Client: The target is a nucleotidyltransferase domain-containing protein from an unclassified Pyrobaculum: MYVERGLRWREVLERWRLYVERLCRRARELLGEVRVVVFGSVARGDWSADSDIDVLVISPNAPEDPWERAKVAAALREAAGEAAALLELHIVRPEQYLGWYKRFIDAEVEVC

The starting design is a 90-residue minibinder: RRIVEVRAEGNTVYIGPRDAETGKVLRVLPLNIRDLRFSRRSFDRTVERIAEILSRPGISRDELRRRIAEILSTPRSAEAIARALRELAQ

The two are predicted to dock like this:
């Protein structure tokens, strides 16, 4: 059985940077050179309690193998603690960021 | 058509559909089974993601959701969850 925590999700979203900074530290441990960028409603400042935290993890060392990439994603989600349930993680190489994501993102906050 | 590979490691189940035409796993969904206990939102999203992955003729999306929800809500190890999802995928 799981518990709905609506008021807690607002508190988590209000403190989103704290959790993403933890994710940043773990990402550096796993991938070395990284940039961690938040986009979407959190970056625009128009989030609601139902919003995701959309996170790009950009690294030349991002695994191309989807199984290895999923292991990195799992470790980063764990590092984010209480925010884990709200994360939409995108682990990409710099060329994928430049070739696709950057073109369609209207607001960004670089955390690390 | 895809074959689904399901793996377990620690408290995480990894679900990777294999594209039948290319033979490649394109994306792998990691599922930390402990995280599902803390959020109805996370649980429902995970059920829907797995239902999409396991979608096939002969079973309705509603029935897939029900079966997946039963698997994820019953206390069991990541390995047992992976086994149950493999059986459901067949």
């Amino acid at each position: 059985m799981y518990v709905e925590r609506g008021l807690r999700w607002r508190e988590v979203l209000e403190r989103w940077r704290l959790y993403v900074e933890r994710l940043c530290r773990r990402a550096r441990e796993l991938l070395g050179e990284v940039r961690v960028v938040v986009f979407g409603s959190v970056a625009r400042g128009d989030w609601s309690a139902d919003s995701d935290i959309d996170v790009l993890v950009i690294s030349p060392n991002a695994p191309e193998d989807p199984w290895e990439r999923a292991k990195v994603a799992a470790a980063l989600r764990e590092a984010a603690g209480e925010a884990a349930a709200l994360l939409e993680l995108h682990i990409v190489r710099p060329e994928q960021y430049l070739g696709w994501y950057k073109r369609f993102i209207d607001a960004e906050v670089e955390v690390c | 058509r895809r074959i689904v590979e399901v793996r377990a490691e620690g408290n995480t189940v990894y679900i990777g559909p294999r594209d039948a035409e290319t033979g490649k796993v394109l994306r792998v969904l990691p599922l930390n089974i402990r995280d599902l206990r803390f959020s109805r939102r996370s649980f429902d999203r995970t059920v829907e993601r797995i239902a999409e992955i396991l979608s096939r003729p002969g079973i309705s999306r509603d029935e897939l959701r029900r079966r997946i929800a039963e698997i994820l809500s019953t206390p069991r190890s990541a390995e047992a969850i992976a086994r149950a999802l493999r059986e459901l995928a067949q």

Where do they meet?

Consultant: The binder's strands and a nearby loop cover a target helix bearing W67, A70, K71 and A74. Binder residues E5, R7, Y14, V25 and V28 all gather around the target's W67. At a second patch, R41 and R45 on the binder's first helix reach the target's acidic D50, D52 and E88. These structures, like every shift in binding we discuss, come from prediction and not from experiment.

Client: What does Y14R/F38I do to the starting design?

Consultant: It gives a large predicted loss. On the binder's second strand, Y14 lies against target residues W67, A70, K71 and A74, while the binder's loop residue F38 only grazes the target's V3 and R5. The mutant cannot be placed reliably. Trading a well-packed ring for a charged chain is the likelier cause, though the two mutations are not separated.

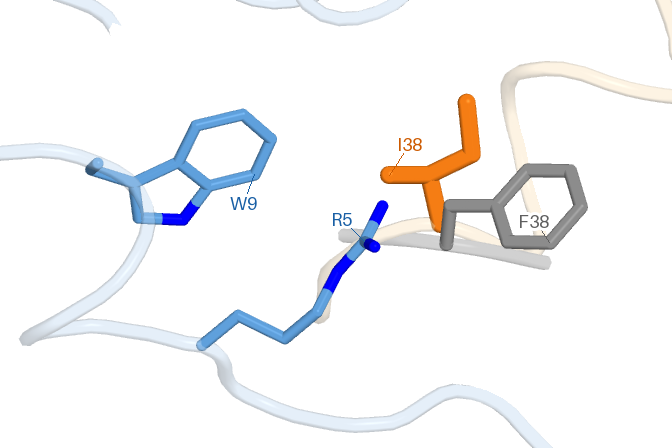
F38I overlaid on the earlier pose, with the old side chain gray, the new one orange and target residues R5 and W9 blue. Only one of the repeated predictions is pictured each time, with dashes for its possible hydrogen bonds; the text follows the consensus of the predictions, so the two can differ.

Client: And G16N/R40Q?

Consultant: Computed binding goes down sharply. The binder's G16, on the second strand, sits at the edge of the target's W67, and its R40, on the first helix, rests on the target's Y2. With no dependable pose for the mutant, this pair alone cannot say which mutation matters.

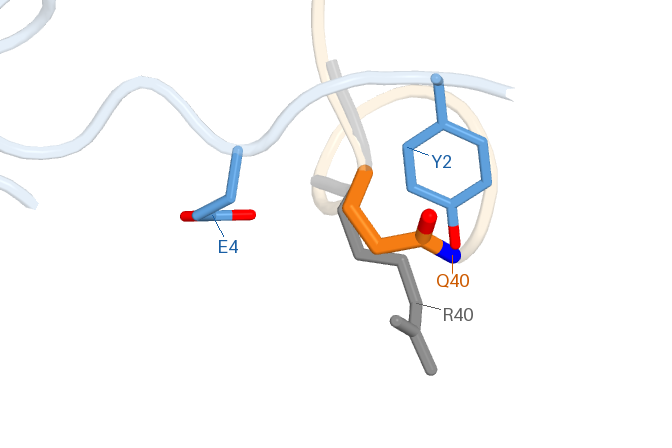
R40Q overlaid on the earlier pose, near target residues Y2 and E4.

Client: What about G16N alone?

Consultant: It is also predicted to bind far worse, so this mutation suffices for a large loss without R40Q. Again no clear pose emerges. Glycine has no side chain, and asparagine may crowd the target's W67 or the binder residues around it.

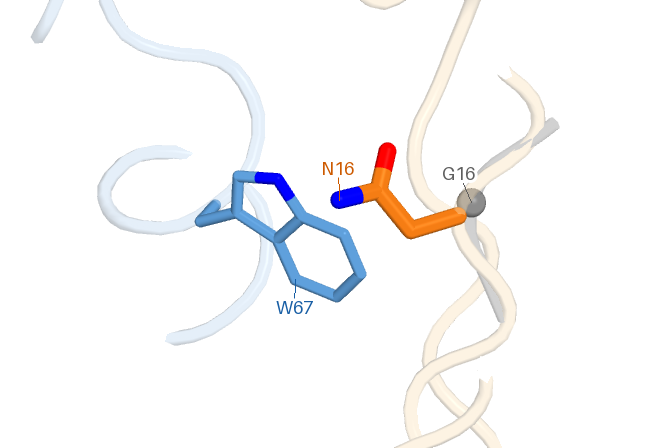
G16N overlaid on the earlier pose, beside the target's W67.

Client: How does E5K, on the first strand, fare?

Consultant: It is expected to hurt badly. The binder's E5 lies against the target's W67, and with lysine the complex becomes uncertain. Reversing the charge puts a positive group near the binder's own R7, which could unsettle the side chains surrounding the tryptophan.

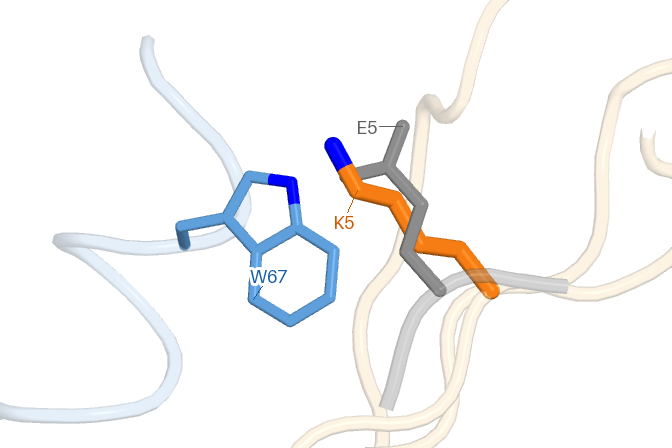
E5K beside the target's W67.

Client: What happens with R37P/R40K/A78P?

Consultant: The set is predicted to be strongly deleterious. The binder's loop residue R37 brushes the target's Y2 and V3, its R40 leans on that same Y2, and its A78, in the third helix, has no lasting target contact. The mutant has no trustworthy placement. Proline restricts the backbone and interrupts helical hydrogen bonding, so damage to the fold is plausible, but no single mutation can be blamed.

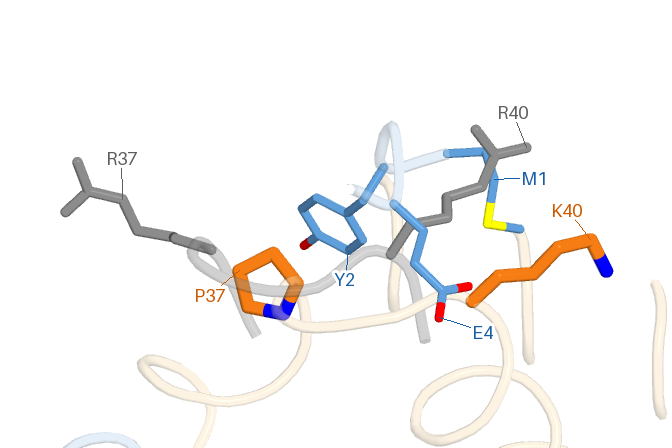
R40K and R37P with target residues M1, Y2 and E4.

Client: And R7Y, on the first strand?

Consultant: That is a large predicted loss. The binder's R7 lies against the target's W67, whereas the tyrosine mutant finds no convincing pose. Arginine can lay its positive, flat tip over an aromatic ring, and tyrosine may be unable to replace that attraction.

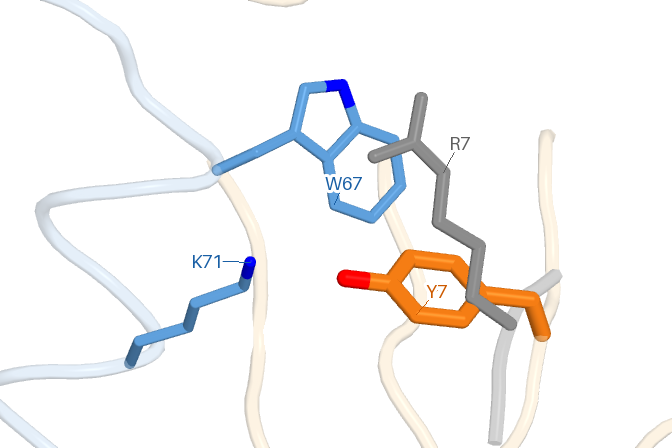
R7Y with target residues W67 and K71.

Client: What does E9V do, further along that strand?

Consultant: Computed binding falls steeply. The binder's E9 forms a salt bridge with the target's K71. Valine cannot pair with a charge, which probably explains why the mutant lacks a well-defined pose.

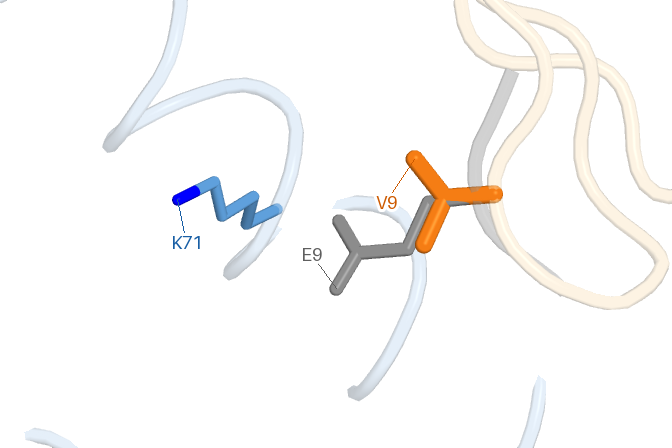
E9V beside the target's K71.

Client: How about R40K/R41Y, in the first helix?

Consultant: This is a predicted gain, and the mutant becomes the working design. The binder's K40 keeps the contact with the target's Y2. Its Y41 gives up arginine's salt bridge to target D52 and hydrogen bonds to the backbone of target A49, D50 and S51, and rests on target W9 and L86.

Elsewhere, binder R27 pairs with target E88, binder P30 meets target A73 and binder F38 meets target G81, while the binder's S39 and F43 leave the target's W9 and Y2. The benefit may come from this wider rearrangement, and neither mutation can take sole credit.

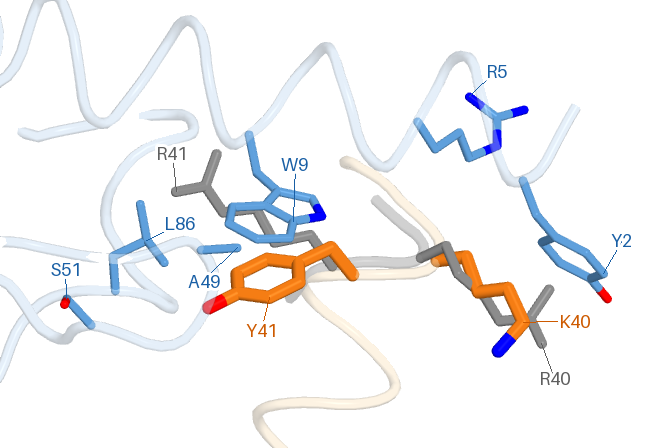
R40K/R41Y, with the old binder overlaid on the new pose, among target residues including Y2, W9 and L86.

Client: From there, what does T12V/D35F/Y41R do?

Consultant: It is predicted to bind better, and it takes over as the working design. On the binder's second strand, T12 has no stable contact, but V12 reaches the target's A74. In a binder loop, D35 only skims target A84, whereas F35 lies against target E78. The restored R41 recovers its polar contacts with the target's A49 to D52.

Binder R45 now pairs with target E88 in place of binder R27, binder P30 moves from target A73 to A70, and binder F38 leaves target G81. Added nonpolar packing alongside the arginine's bonds plausibly helps, though the contributions are not isolated.

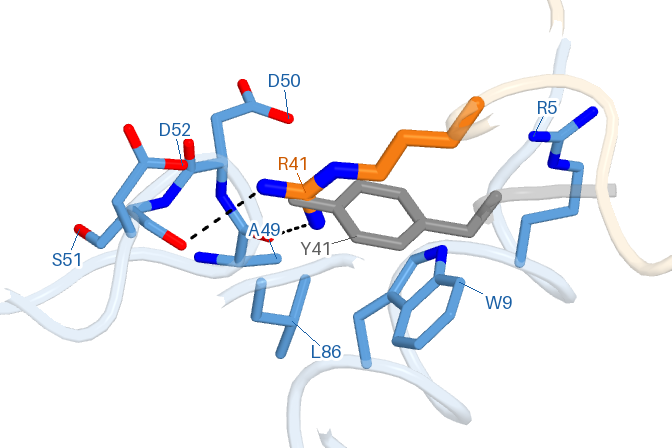
Y41R among target residues including W9, D50, D52 and L86.

Client: What about L26W/P30L/R45A?

Consultant: It is expected to hurt greatly. In the working design, the backbone of loop residue L26 hydrogen-bonds to target R69, and P30, on the third strand, covers target A70 and A74. Binder R45 bridges to target D52 and E88 and bonds to the backbone of target A85. The mutant has no credible pose. Alanine cannot make those salt bridges, although the two bulkier residues could also be responsible.

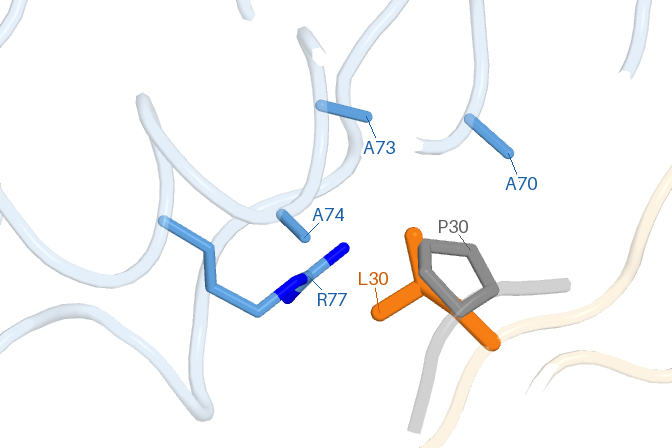
P30L with target residues A70, A73, A74 and R77.

Client: And E5T?

Consultant: Computed binding goes down a long way. The binder's T5 still touches the target's W67. Further off, binder R41 loses target A49 and L86, while binder F38 gains target A85. These contacts hardly explain so large a drop, but together with E5K it suggests that the negative charge matters.

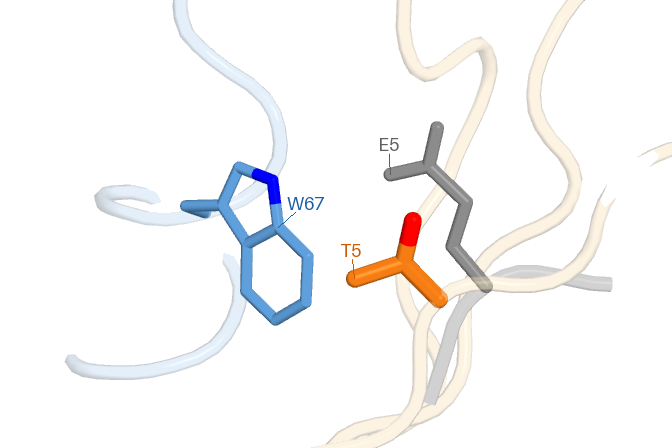
E5T next to the target's W67.

Client: What does S42A do, in the first helix?

Consultant: It is predicted to be neutral, so the working design keeps serine. Either side chain only grazes the target's A85, and the hydroxyl seems to add little.

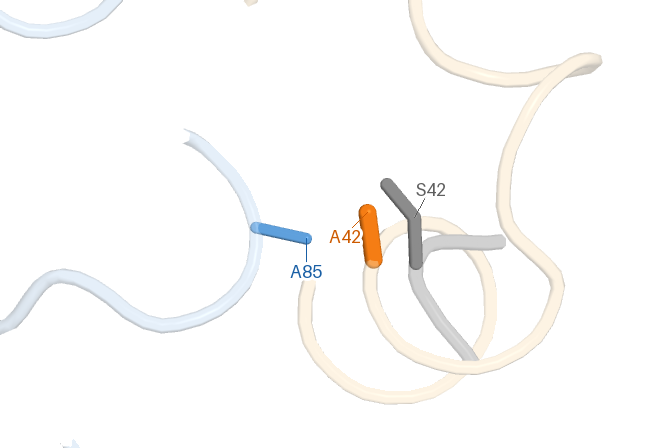
S42A beside the target's A85.

Client: How does V12M/K40D/R41V fare?

Consultant: It is predicted to bind worse. Binder M12 only brushes target A74, where valine sits snugly, and binder D40 leaves target Y2 for a faint contact with target M1. Binder V41 retains target W9 but none of arginine's polar bonds. The pose shifts, with binder R45 losing target E88 and binder R27 bonding to the backbone of target L89. Removing positive charge near an acidic patch is a reasonable suspect.

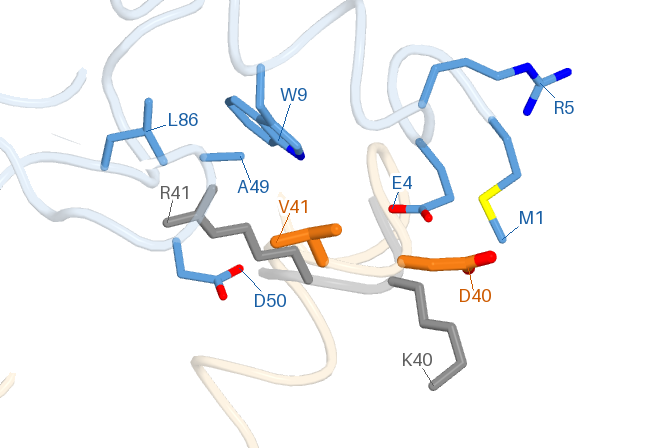
R41V and K40D with target residues including M1, W9, D50 and L86.

Client: And V28A/P30I?

Consultant: The predicted loss is large. The binder's loop residue V28 fits against target P66, W67 and A70, and its P30 against target A70 and A74. The mutant's placement is unresolved. Alanine may leave a gap, isoleucine may crowd the target helix, or both.

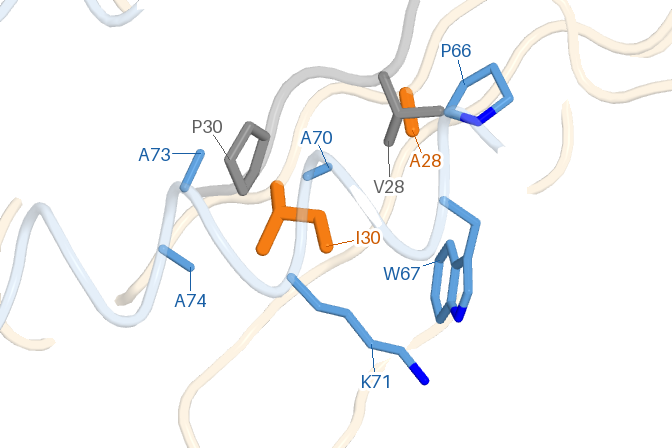
V28A/P30I with target residues including P66, W67, A70 and A74.

Client: What happens with Y14V/R41I?

Consultant: This pair is predicted to be highly deleterious. The binder's Y14 spans target W67, A70 and K71, and its R41 bonds to the target's acidic loop. No reliable pose remains. Valine lacks the ring's reach and isoleucine the charge, so both patches probably suffer at once.

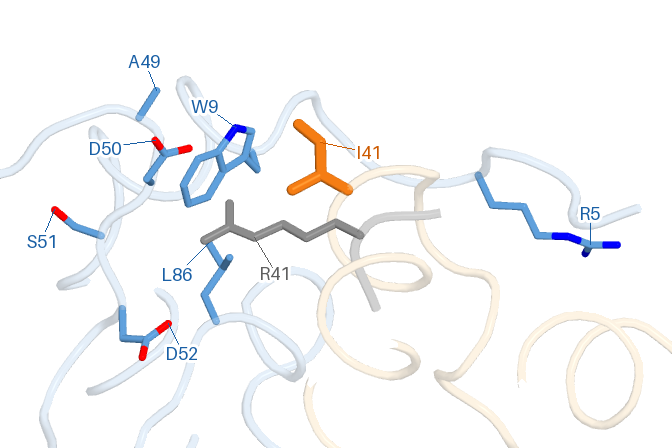
R41I among target residues including W9, D50, S51 and D52.

Client: What about E5D/P30S?

Consultant: Computed binding is about unchanged, and the working design stays as it is. Binder D5 still lies against target W67, while binder S30 makes lighter contact with target A70 and A74 than proline does. Unless the two effects cancel, this fits a need for an acid at binder position 5 and tolerance of a small residue at 30.

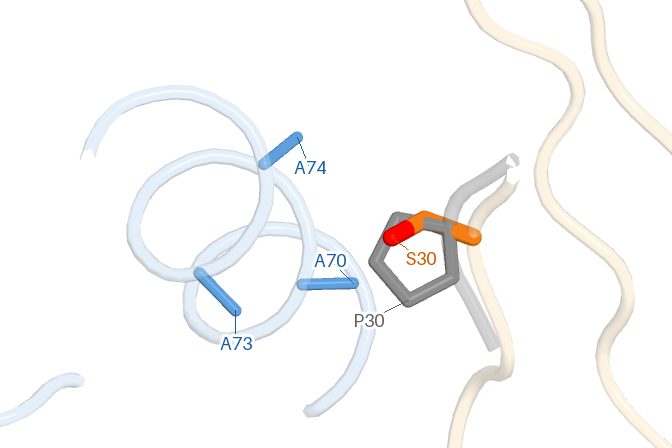
P30S with target residues A70, A73 and A74.

Client: And F35I, in the loop?

Consultant: Computed binding goes up, making this the working design. Where F35 rests on the target's E78, I35 nestles against the target's R77, A84 and A85. The compact, branched side chain seems a better match for two alanines and the nonpolar stem of an arginine. The predicted gain comes even though binder K40 loses target Y2 and binder R41 loses target L86.

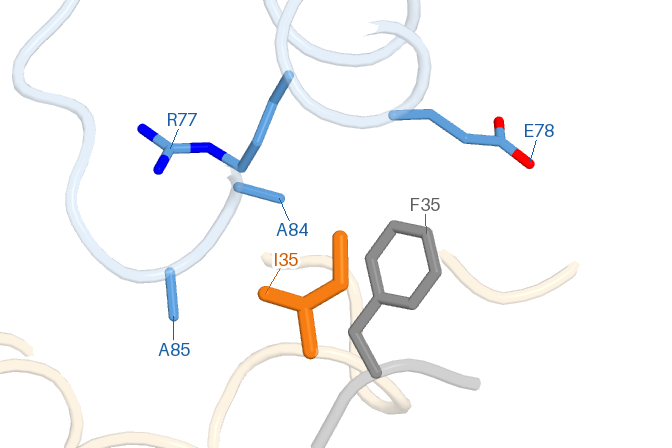
F35I with target residues R77, E78, A84 and A85.

Client: What does R7E do?

Consultant: It is expected to hurt severely. The binder's E7 still touches the target's W67, but its V25 no longer does. As with R7Y, the positive charge is gone, which suggests that the tryptophan favors a cation here and that contact alone is not enough.

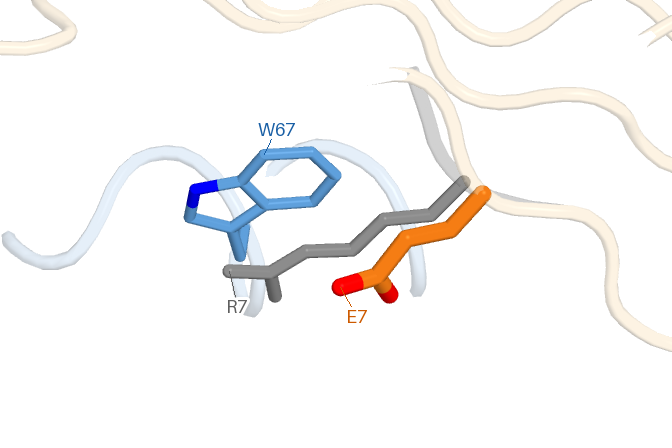
R7E beside the target's W67.

Client: Which design comes out best overall?

Consultant: The one carrying T12V/D35I/R40K relative to the start. It is predicted to bind far better than the starting design, with a confidently modelled interface: RRIVEVRAEGNVVYIGPRDAETGKVLRVLPLNIRILRFSKRSFDRTVERIAEILSRPGISRDELRRRIAEILSTPRSAEAIARALRELAQ

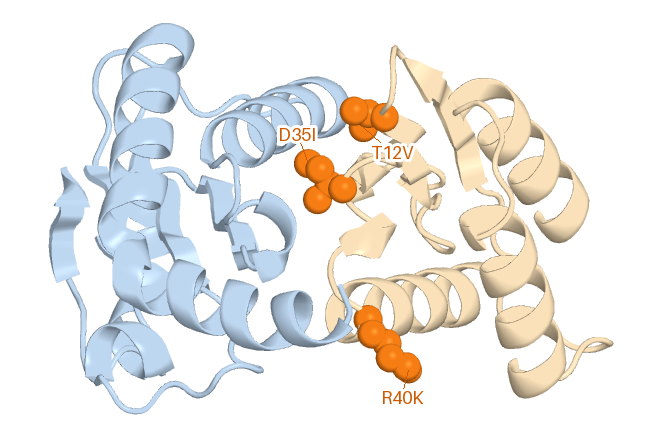
The whole final complex, with the target pale blue, the binder pale orange and the side chains of T12V/D35I/R40K as orange spheres.

Client: So what does this target want from a binder?

Consultant: The predictions favor a closely fitted cluster around the target's W67: an acid at binder position 5, arginine at 7 and glycine at 16, with glutamate at 9 pairing with the target's K71. The binder's Y14 and V28 also look worth keeping, though they are only changed alongside other residues.

They also favor modest nonpolar side chains against the target's alanines: isoleucine over phenylalanine at binder position 35 and, less certainly, valine at 12. Binder arginines at 41 and 45 suit the target's acidic D52 and E88, although tyrosine at 41 also appears in a predicted gain. Binder position 42 accepts serine or alanine.

They argue against removing or reversing the first strand's charges and against adding asparagine at 16. On the weaker evidence of combined mutations, they also disfavor bulky residues at 30, aliphatic ones at 41 and new prolines.